Shaping a minibinder against a regulatory protein

A tryptophan sits on a strand of the target, a regulatory protein, with a phenylalanine and a methionine beside it and several arginines nearby. A helical minibinder of 93 residues is modelled against this surface. All structures and effects on binding described here are computed, not measured.

Target sequence: MQSIPVDTARLGTMTCIVAPEVRLANRETGEVRTTREGVPVYTVGVAVRQEGRRASIIEVSVNGEPAGITEGTRVTLTGLVAFSWAMGDRHGLSFRAESITPAPTAPAATPAGRKGAEA

Starting binder: SDEEDEELLEEILEELEEEGVSLEDVAMSMELLRLFIKYAKSFGFTPEEIKKIIKEFVKTVNENYKETGEIFSDDDLQDIIEQFVDEVKEEEN

Backbone model:
């Protein structure tokens, strides 16, 4: 079993394409999947695109509800790890992040770099 | 019910001990096994099927520990359990 840290600075643009959803431990009762400390686990569908390259889609798990994330939101993944497991003849891959936050953008309140051609 | 889940858990543990497998030496909690039962029941597996699924998983985790020395966190095991149950259900289709 290997947990492989991912260098997100080299992944390019990351965009939410599936809004955060809580995982259910029991679909009949609605019981929510939680960590040992009782924190709900969420997943977010993320498109990863390097300029000029094919987009990849990953599902990223995070402990606790990510704030400010909707479909189309650019995101920053902090502490991204790829968890690869294989046992017997079965195997899987999952992605986890310590946090998923909206990506910072240039402040809209500072249009000093704006040129008059737009006007 | 919770009572039915506990009876099933007791049966699973008895059968594992008869086969020489002890959960005491593996980082797998009784609470995680109870979640496993509930998750598998939500897919419509019968108690007999759930016993087979959980016993296979426990033996696999124990073998992996013997071979690698790695102990999975509860978070890791929950992810693995979900994928394991999903794959078993798809194989029955």
């Amino acid at each position: 079993m290997q947990s492989i840290p991912v260098d997100t600075a080299r992944l390019g643009t990351m965009t939410c394409i599936v809004a955060p959803e809580v995982r259910l431990a029991n679909r009949e009762t609605g019981e929510v999947r939680t960590t040992r400390e009782g924190v709900p686990v969420y997943t977010v569908g993320v498109a990863v695109r390097q300029e000029g390259r094919r987009a990849s889609i990953i599902e990223v798990s995070v402990n606790g509800e990510p704030a400010g994330i909707t479909e189309g939101t650019r995101v920053t993944l902090t502490g991204l790890v790829a968890f690869s497991w294989a046992m017997g003849d079965r195997h899987g891959l999952s992605f986890r992040a310590e946090s998923i936050t909206p990506a910072p953008t240039a402040p809209a309140a500072t249009p000093a770099g704006r040129k008059g051609a737009e006007a | 019910s919770d009572e039915e889940d506990e009876e099933l858990l007791e049966e699973i543990l008895e059968e594992l001990e008869e086969e020489g497998v002890s959960l005491e030496d593996v980082a797998m909690s009784m609470e995680l096994l109870r979640l496993f039962i509930k998750y598998a029941k939500s897919f419509g597996f019968t108690p007999e099927e759930i016993k087979k699924i959980i016993k296979e998983f426990v033996k696999t985790v124990n073998e992996n520990y013997k071979e690698t020395g790695e102990i999975f966190s509860d978070d890791d095991l929950q992810d693995i359990i979900e994928q394991f149950v999903d794959e078993v259900k798809e194989e029955e289709n």

The binder's fourth helix lays Ile80 against the target's Phe83, Trp85 and Met87, while its Gln83 hydrogen-bonds to Trp85. Acidic side chains along that helix pair with target arginines, and the third helix covers target Met87. This design is the current lead at the outset.

D74W+D76H+I80W is expected to hurt. In the current lead, Asp74 and Asp76 form salt bridges with target Arg36 and Arg96, and Ile80 fills the hydrophobic patch. The variant cannot be placed reliably on the target, perhaps because it loses charge pairing while forcing in a bulky ring.

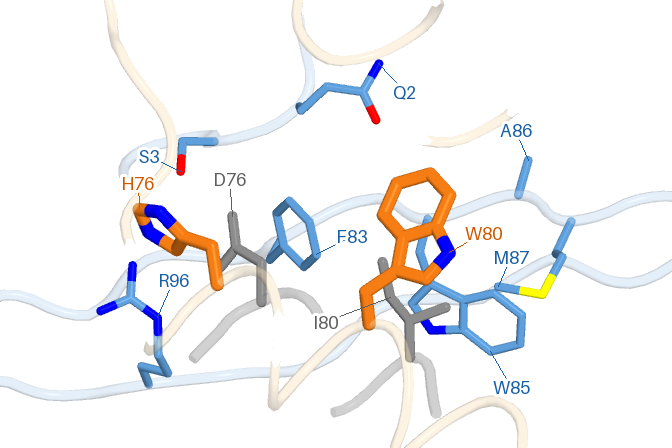
I80W and D76H near target Phe83, Trp85, Met87 and Arg96, with old side chains gray, new ones orange and target residues blue. Throughout, dashed lines are the polar contacts of just the one model drawn; the text follows the consensus of the predictions, so the two can differ.

L35I+Q78E is also expected to hurt. Binder Leu35, on the second helix, only grazes target Ala25, while Gln78 rests on target Arg33. A glutamate beside an arginine looks attractive, but no dependable arrangement emerges, and the contacts do not explain why.

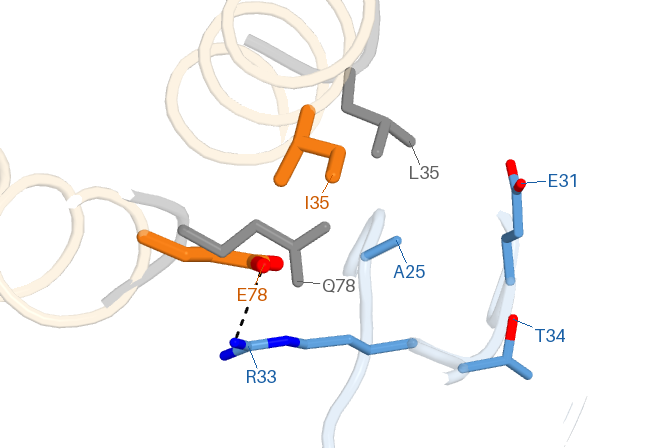
Q78E and L35I with target Ala25, Glu31 and Arg33.

D74T+E82Q+E91K is predicted to hurt. These fourth-helix acids pair with target arginines: Asp74 with Arg36, Glu82 with Arg23 and Arg33, and Glu91 with Arg90. Neutralizing or reversing their charges leaves the binder's placement uncertain, suggesting that they matter collectively.

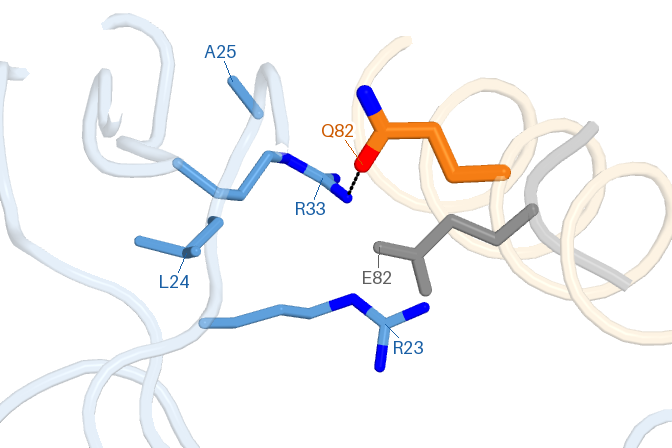
E82Q beside target Arg23 and Arg33.

I80V+D86R+V88I is expected to help and becomes the current lead. The smaller Val80 keeps target Phe83 and Trp85 but releases Met87. Arg86 forms a salt bridge with target Glu59, where aspartate had no steady partner, and Ile88 turns a glancing touch on target Arg90 into packing. Elsewhere, binder Val61 and Asn64 engage target Met1, and binder Phe84 reaches Trp85. Both fit and charge matching may contribute.

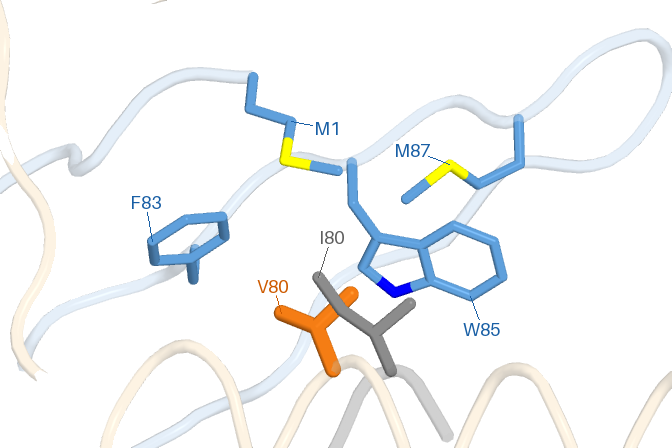
I80V among target Met1, Phe83, Trp85 and Met87.

D79E+E87L should make little difference and is not kept. Binder Asp79 pairs with target Arg23, Arg33 and Arg96, whereas the longer glutamate keeps only Arg23 and touches Ser94. Binder Leu87 retains the glutamate's contact with target Trp85 and adds Arg90, so new packing may offset lost salt bridges.

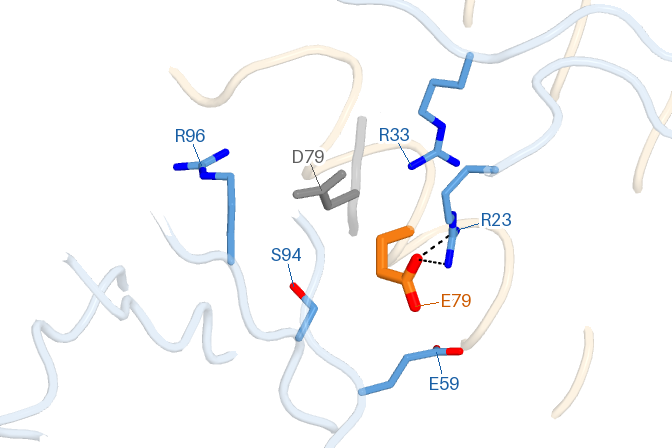
D79E with target Arg23, Arg33, Ser94 and Arg96.

E56P+E82R is expected to hurt badly. Binder Glu56 hydrogen-bonds to the backbone of target Gly88, and Glu82 pairs with target Arg23 and Arg33. The variant yields no trustworthy complex. Proline may distort the third helix, and the new arginine would face like charges.

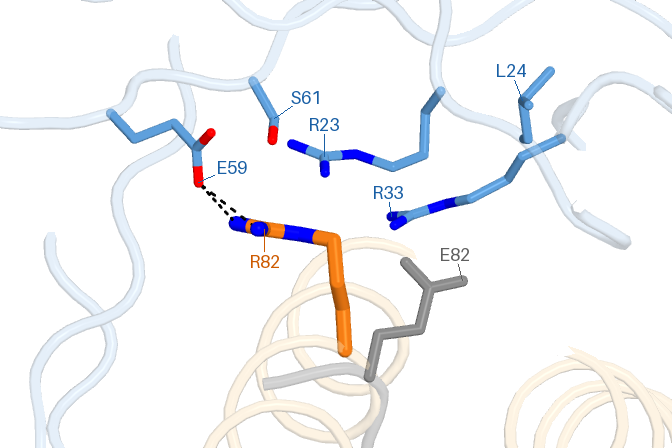
E82R near target Arg23, Arg33 and Glu59.

D76T+Q78L+E87Q is expected to help greatly and is carried forward. Binder Asp76, by now only brushing the target, becomes a threonine that sits against target Phe83. Leu78 leans on target Arg33 as glutamine did. Gln87 stays on target Trp85 and adds a hydrogen bond to the backbone of His91, plausibly because an amide can donate one where a carboxylate cannot. Binder Gln83 also gains target Ser94. No mutation can be credited alone.

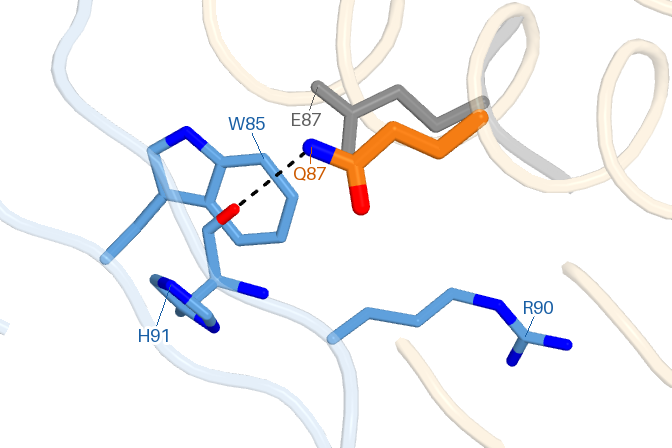
E87Q with target Trp85, Arg90 and His91.

N64H+F72I leaves predicted binding about the same, so the current lead stands. Binder His64 still touches target Met1 but lacks the asparagine's hydrogen bond to its backbone. In the binder's loop, Ile72 keeps target Phe83 but loses Met1, as does binder Val61. These Met1 contacts appear dispensable here.

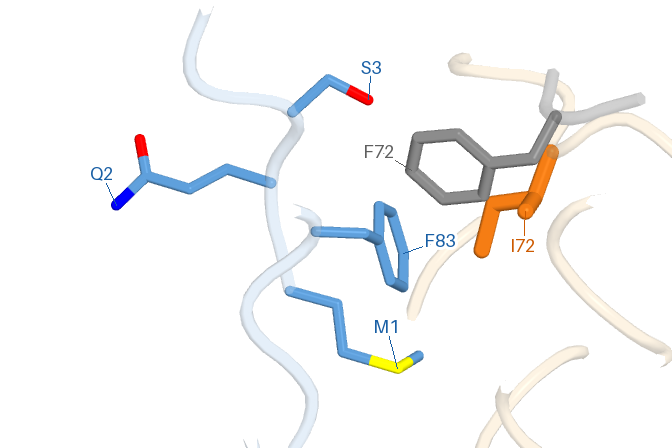
F72I near target Met1 and Phe83.

L78T+V80Q is expected to hurt. Thr78 preserves the contact with target Arg33, but Gln80 holds only target Trp85, where valine also reached Phe83. A polar amide probably suits this aromatic patch poorly, and a new hydrogen bond from binder Glu70 to target Ser3 does not appear to compensate.

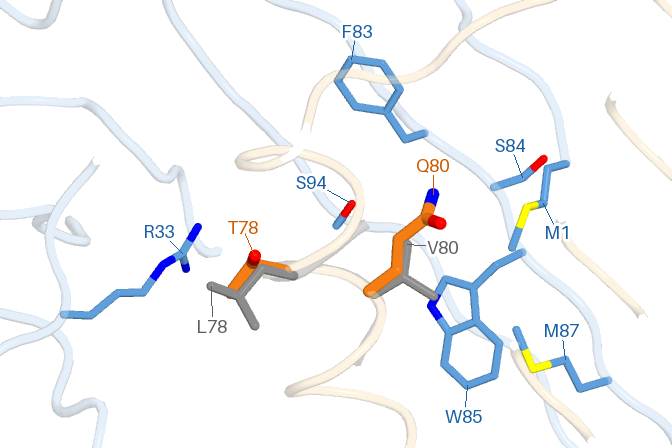
V80Q and L78T with target Arg33, Phe83 and Trp85.

E7R+Y39L+F43Y is predicted to be neutral and is set aside. Binder position 7 has no steady target partner either way, Leu39 gives up faint contacts with target Leu24 and Ala25, and Tyr43 lies on target Arg27 as phenylalanine did. Binder Glu82 loses its bridge to target Arg33 without evident net cost.

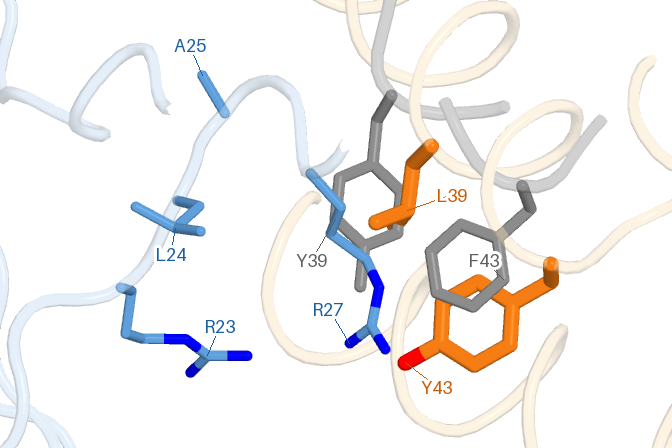
Y39L and F43Y near target Leu24, Ala25 and Arg27.

From K38L+D74T+L78Q, no real change is expected, and the current lead stays. Leu38, like lysine, only skims the target loop around Ala25. Thr74 drops a marginal contact with target Arg36, and Gln78 remains on target Arg33. Binder Ser42 gains target Arg27 while Gln87 slips off target Trp85, possibly an even trade.

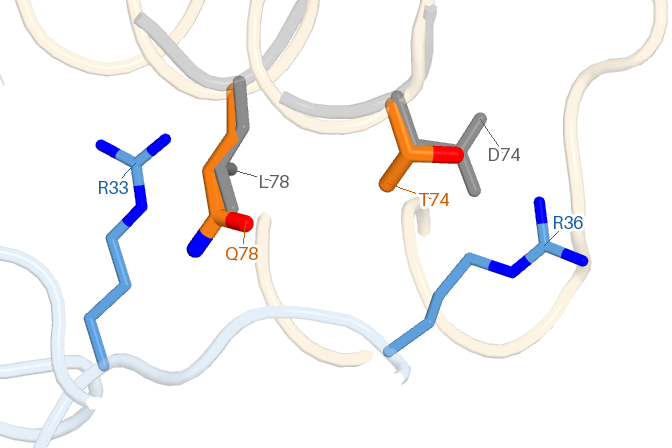
L78Q and D74T with target Arg33 and Arg36.

T60V+N64Y+Q83W is expected to hurt severely. Binder Thr60 and Asn64 contact target Met87 and Met1 respectively. Binder Gln83 nestles against target Trp85 and Ser94, hydrogen-bonding to Trp85 and the Leu93 backbone. The variant finds no convincing position. Tryptophan may be too large for that polar niche, though the third-helix mutations could share the blame.

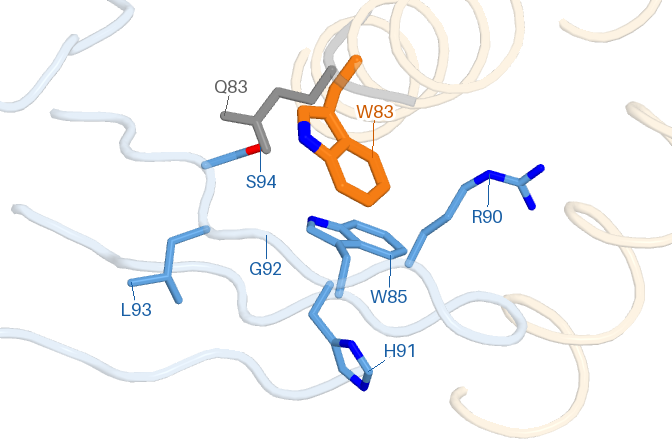
Q83W among target Trp85, Leu93 and Ser94.

D79L+Q83V+R86M should likewise hurt a great deal. Hydrophobic side chains cannot reproduce binder Gln83's hydrogen bonds, Asp79's bridges to target Arg33 and Arg96, or Arg86's bridge to target Glu59. Their combined loss probably explains why the modelled complex becomes unreliable.

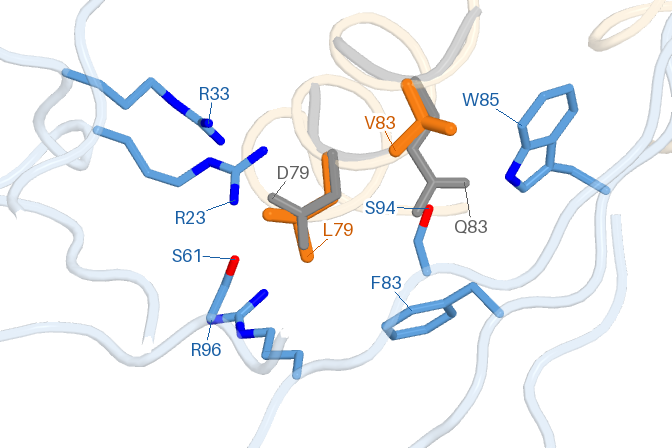
D79L and Q83V with target Arg33, Trp85 and Arg96.

K38V+N64H is expected to help and becomes the current lead. Lys38 hardly reached target Ala25, whereas Val38 settles against Asn26, and binder Ser42 now meets target Arg27 and hydrogen-bonds to its backbone. His64 again keeps target Met1 without the hydrogen bond. Since N64H brought no gain alongside F72I, the second helix is the likelier source, although K38V is not tested alone.

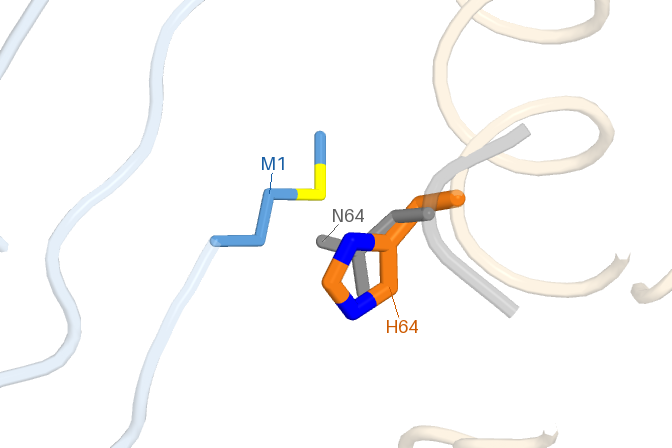
N64H beside target Met1.

L16F+K59L+I81V is predicted to hurt. These positions, on the binder's first, third and fourth helices, make no lasting target contact before or after. The interface offers no explanation, though the binder's own packing may suffer.

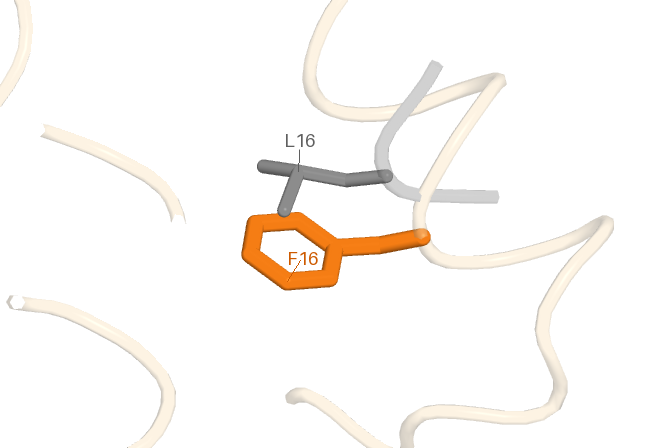
L16F, with no target residue close enough to be drawn.

K59L+F72I+D74E is expected neither to help nor to hurt, and is not adopted. Binder position 59 stays out of contact, and Glu74 gains a bridge to target Arg36 that aspartate now lacks. Ile72 keeps target Phe83, but it and binder Val61 lose Met1, perhaps cancelling the gain.

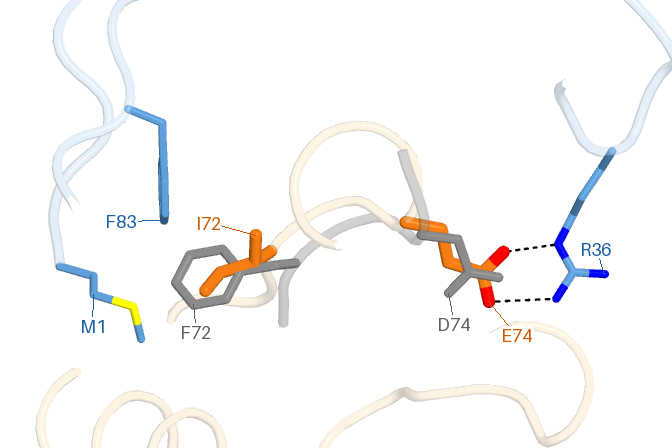
F72I and D74E with target Met1, Arg36 and Phe83.

L78F+F84N is expected to hurt. Phe78 still rests on target Arg33. Asn84 keeps target Trp85 and Met87 and exchanges packing on Arg90 for a hydrogen bond. Despite new contacts elsewhere, binder Thr60, Val61 and Val80 lose target Met87, Met1 and Phe83 respectively, suggesting that the hydrophobic center loosens.

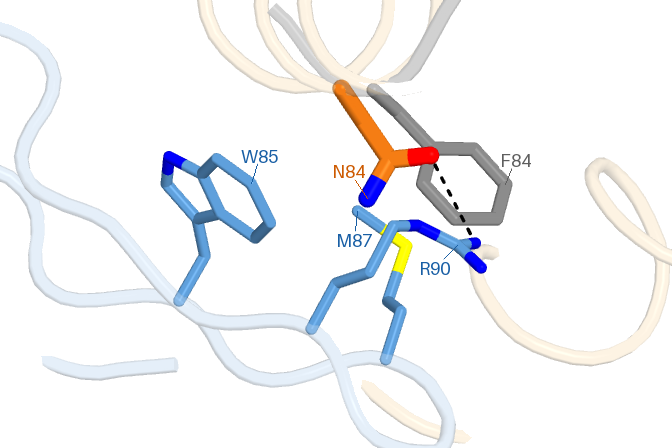
F84N among target Trp85, Met87 and Arg90.

E7R+F72I+D74E should leave binding essentially unchanged, by prediction, and is not kept. Binder position 7 remains off the interface. Once more Glu74 pairs with target Arg36 while Ile72 and Val61 lose target Met1, which supports the idea of a balanced exchange.

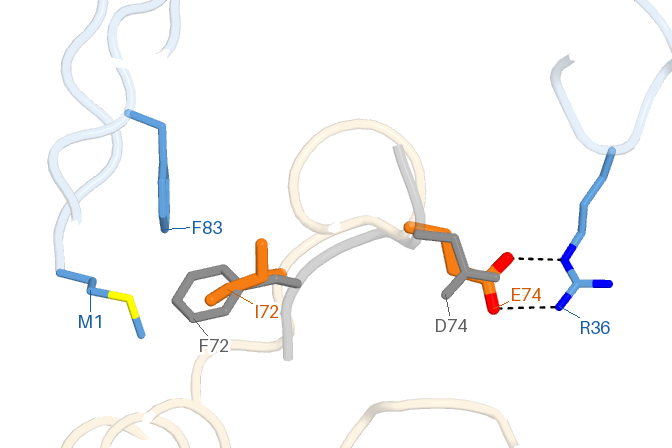
F72I and D74E near target Met1, Arg36 and Phe83.

The best design overall carries K38V+N64H+D76T+Q78L+I80V+D86R+E87Q+V88I. It is predicted to bind far better than the start, with a confidently modelled interface.

Final binder: SDEEDEELLEEILEELEEEGVSLEDVAMSMELLRLFIVYAKSFGFTPEEIKKIIKEFVKTVNEHYKETGEIFSDDTLLDVIEQFVRQIKEEEN

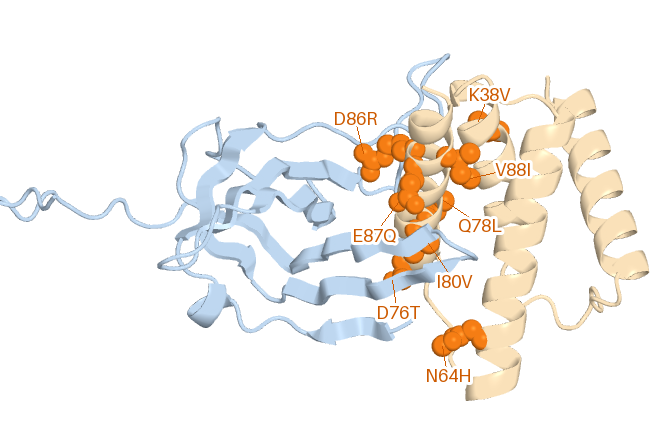
The final complex, with the target pale blue, the binder pale orange and side chains that differ from the start as orange spheres.

The predictions favor a binder whose fourth helix matches both the hydrophobic patch and the charges around it. Over target Phe83, Trp85 and Met87, they favor a compact nonpolar residue at binder position 80 and an aromatic one at 84, supported by Thr76 and the third helix. Glutamines at binder positions 83 and 87 combine packing on Trp85 with hydrogen bonds to the target backbone.

Around that center, the favored binder has acids at 79 and 82 for the target's Arg23, Arg33 and Arg96 cluster, Ile88 and Glu91 for target Arg90, and Arg86 for target Glu59. Its small Val38 and Ser42 fit the target loop at Asn26 and Arg27, while binder positions 72 and 74 allow some variation.

Because the mutations come in groups, the cautions are inferences. The predictions argue against bulky or polar residues at binder position 80, replacing Gln83 with a hydrophobic residue, making Phe84 small and polar, putting proline in a helix, and stripping or reversing the negative charges that face the target's arginines.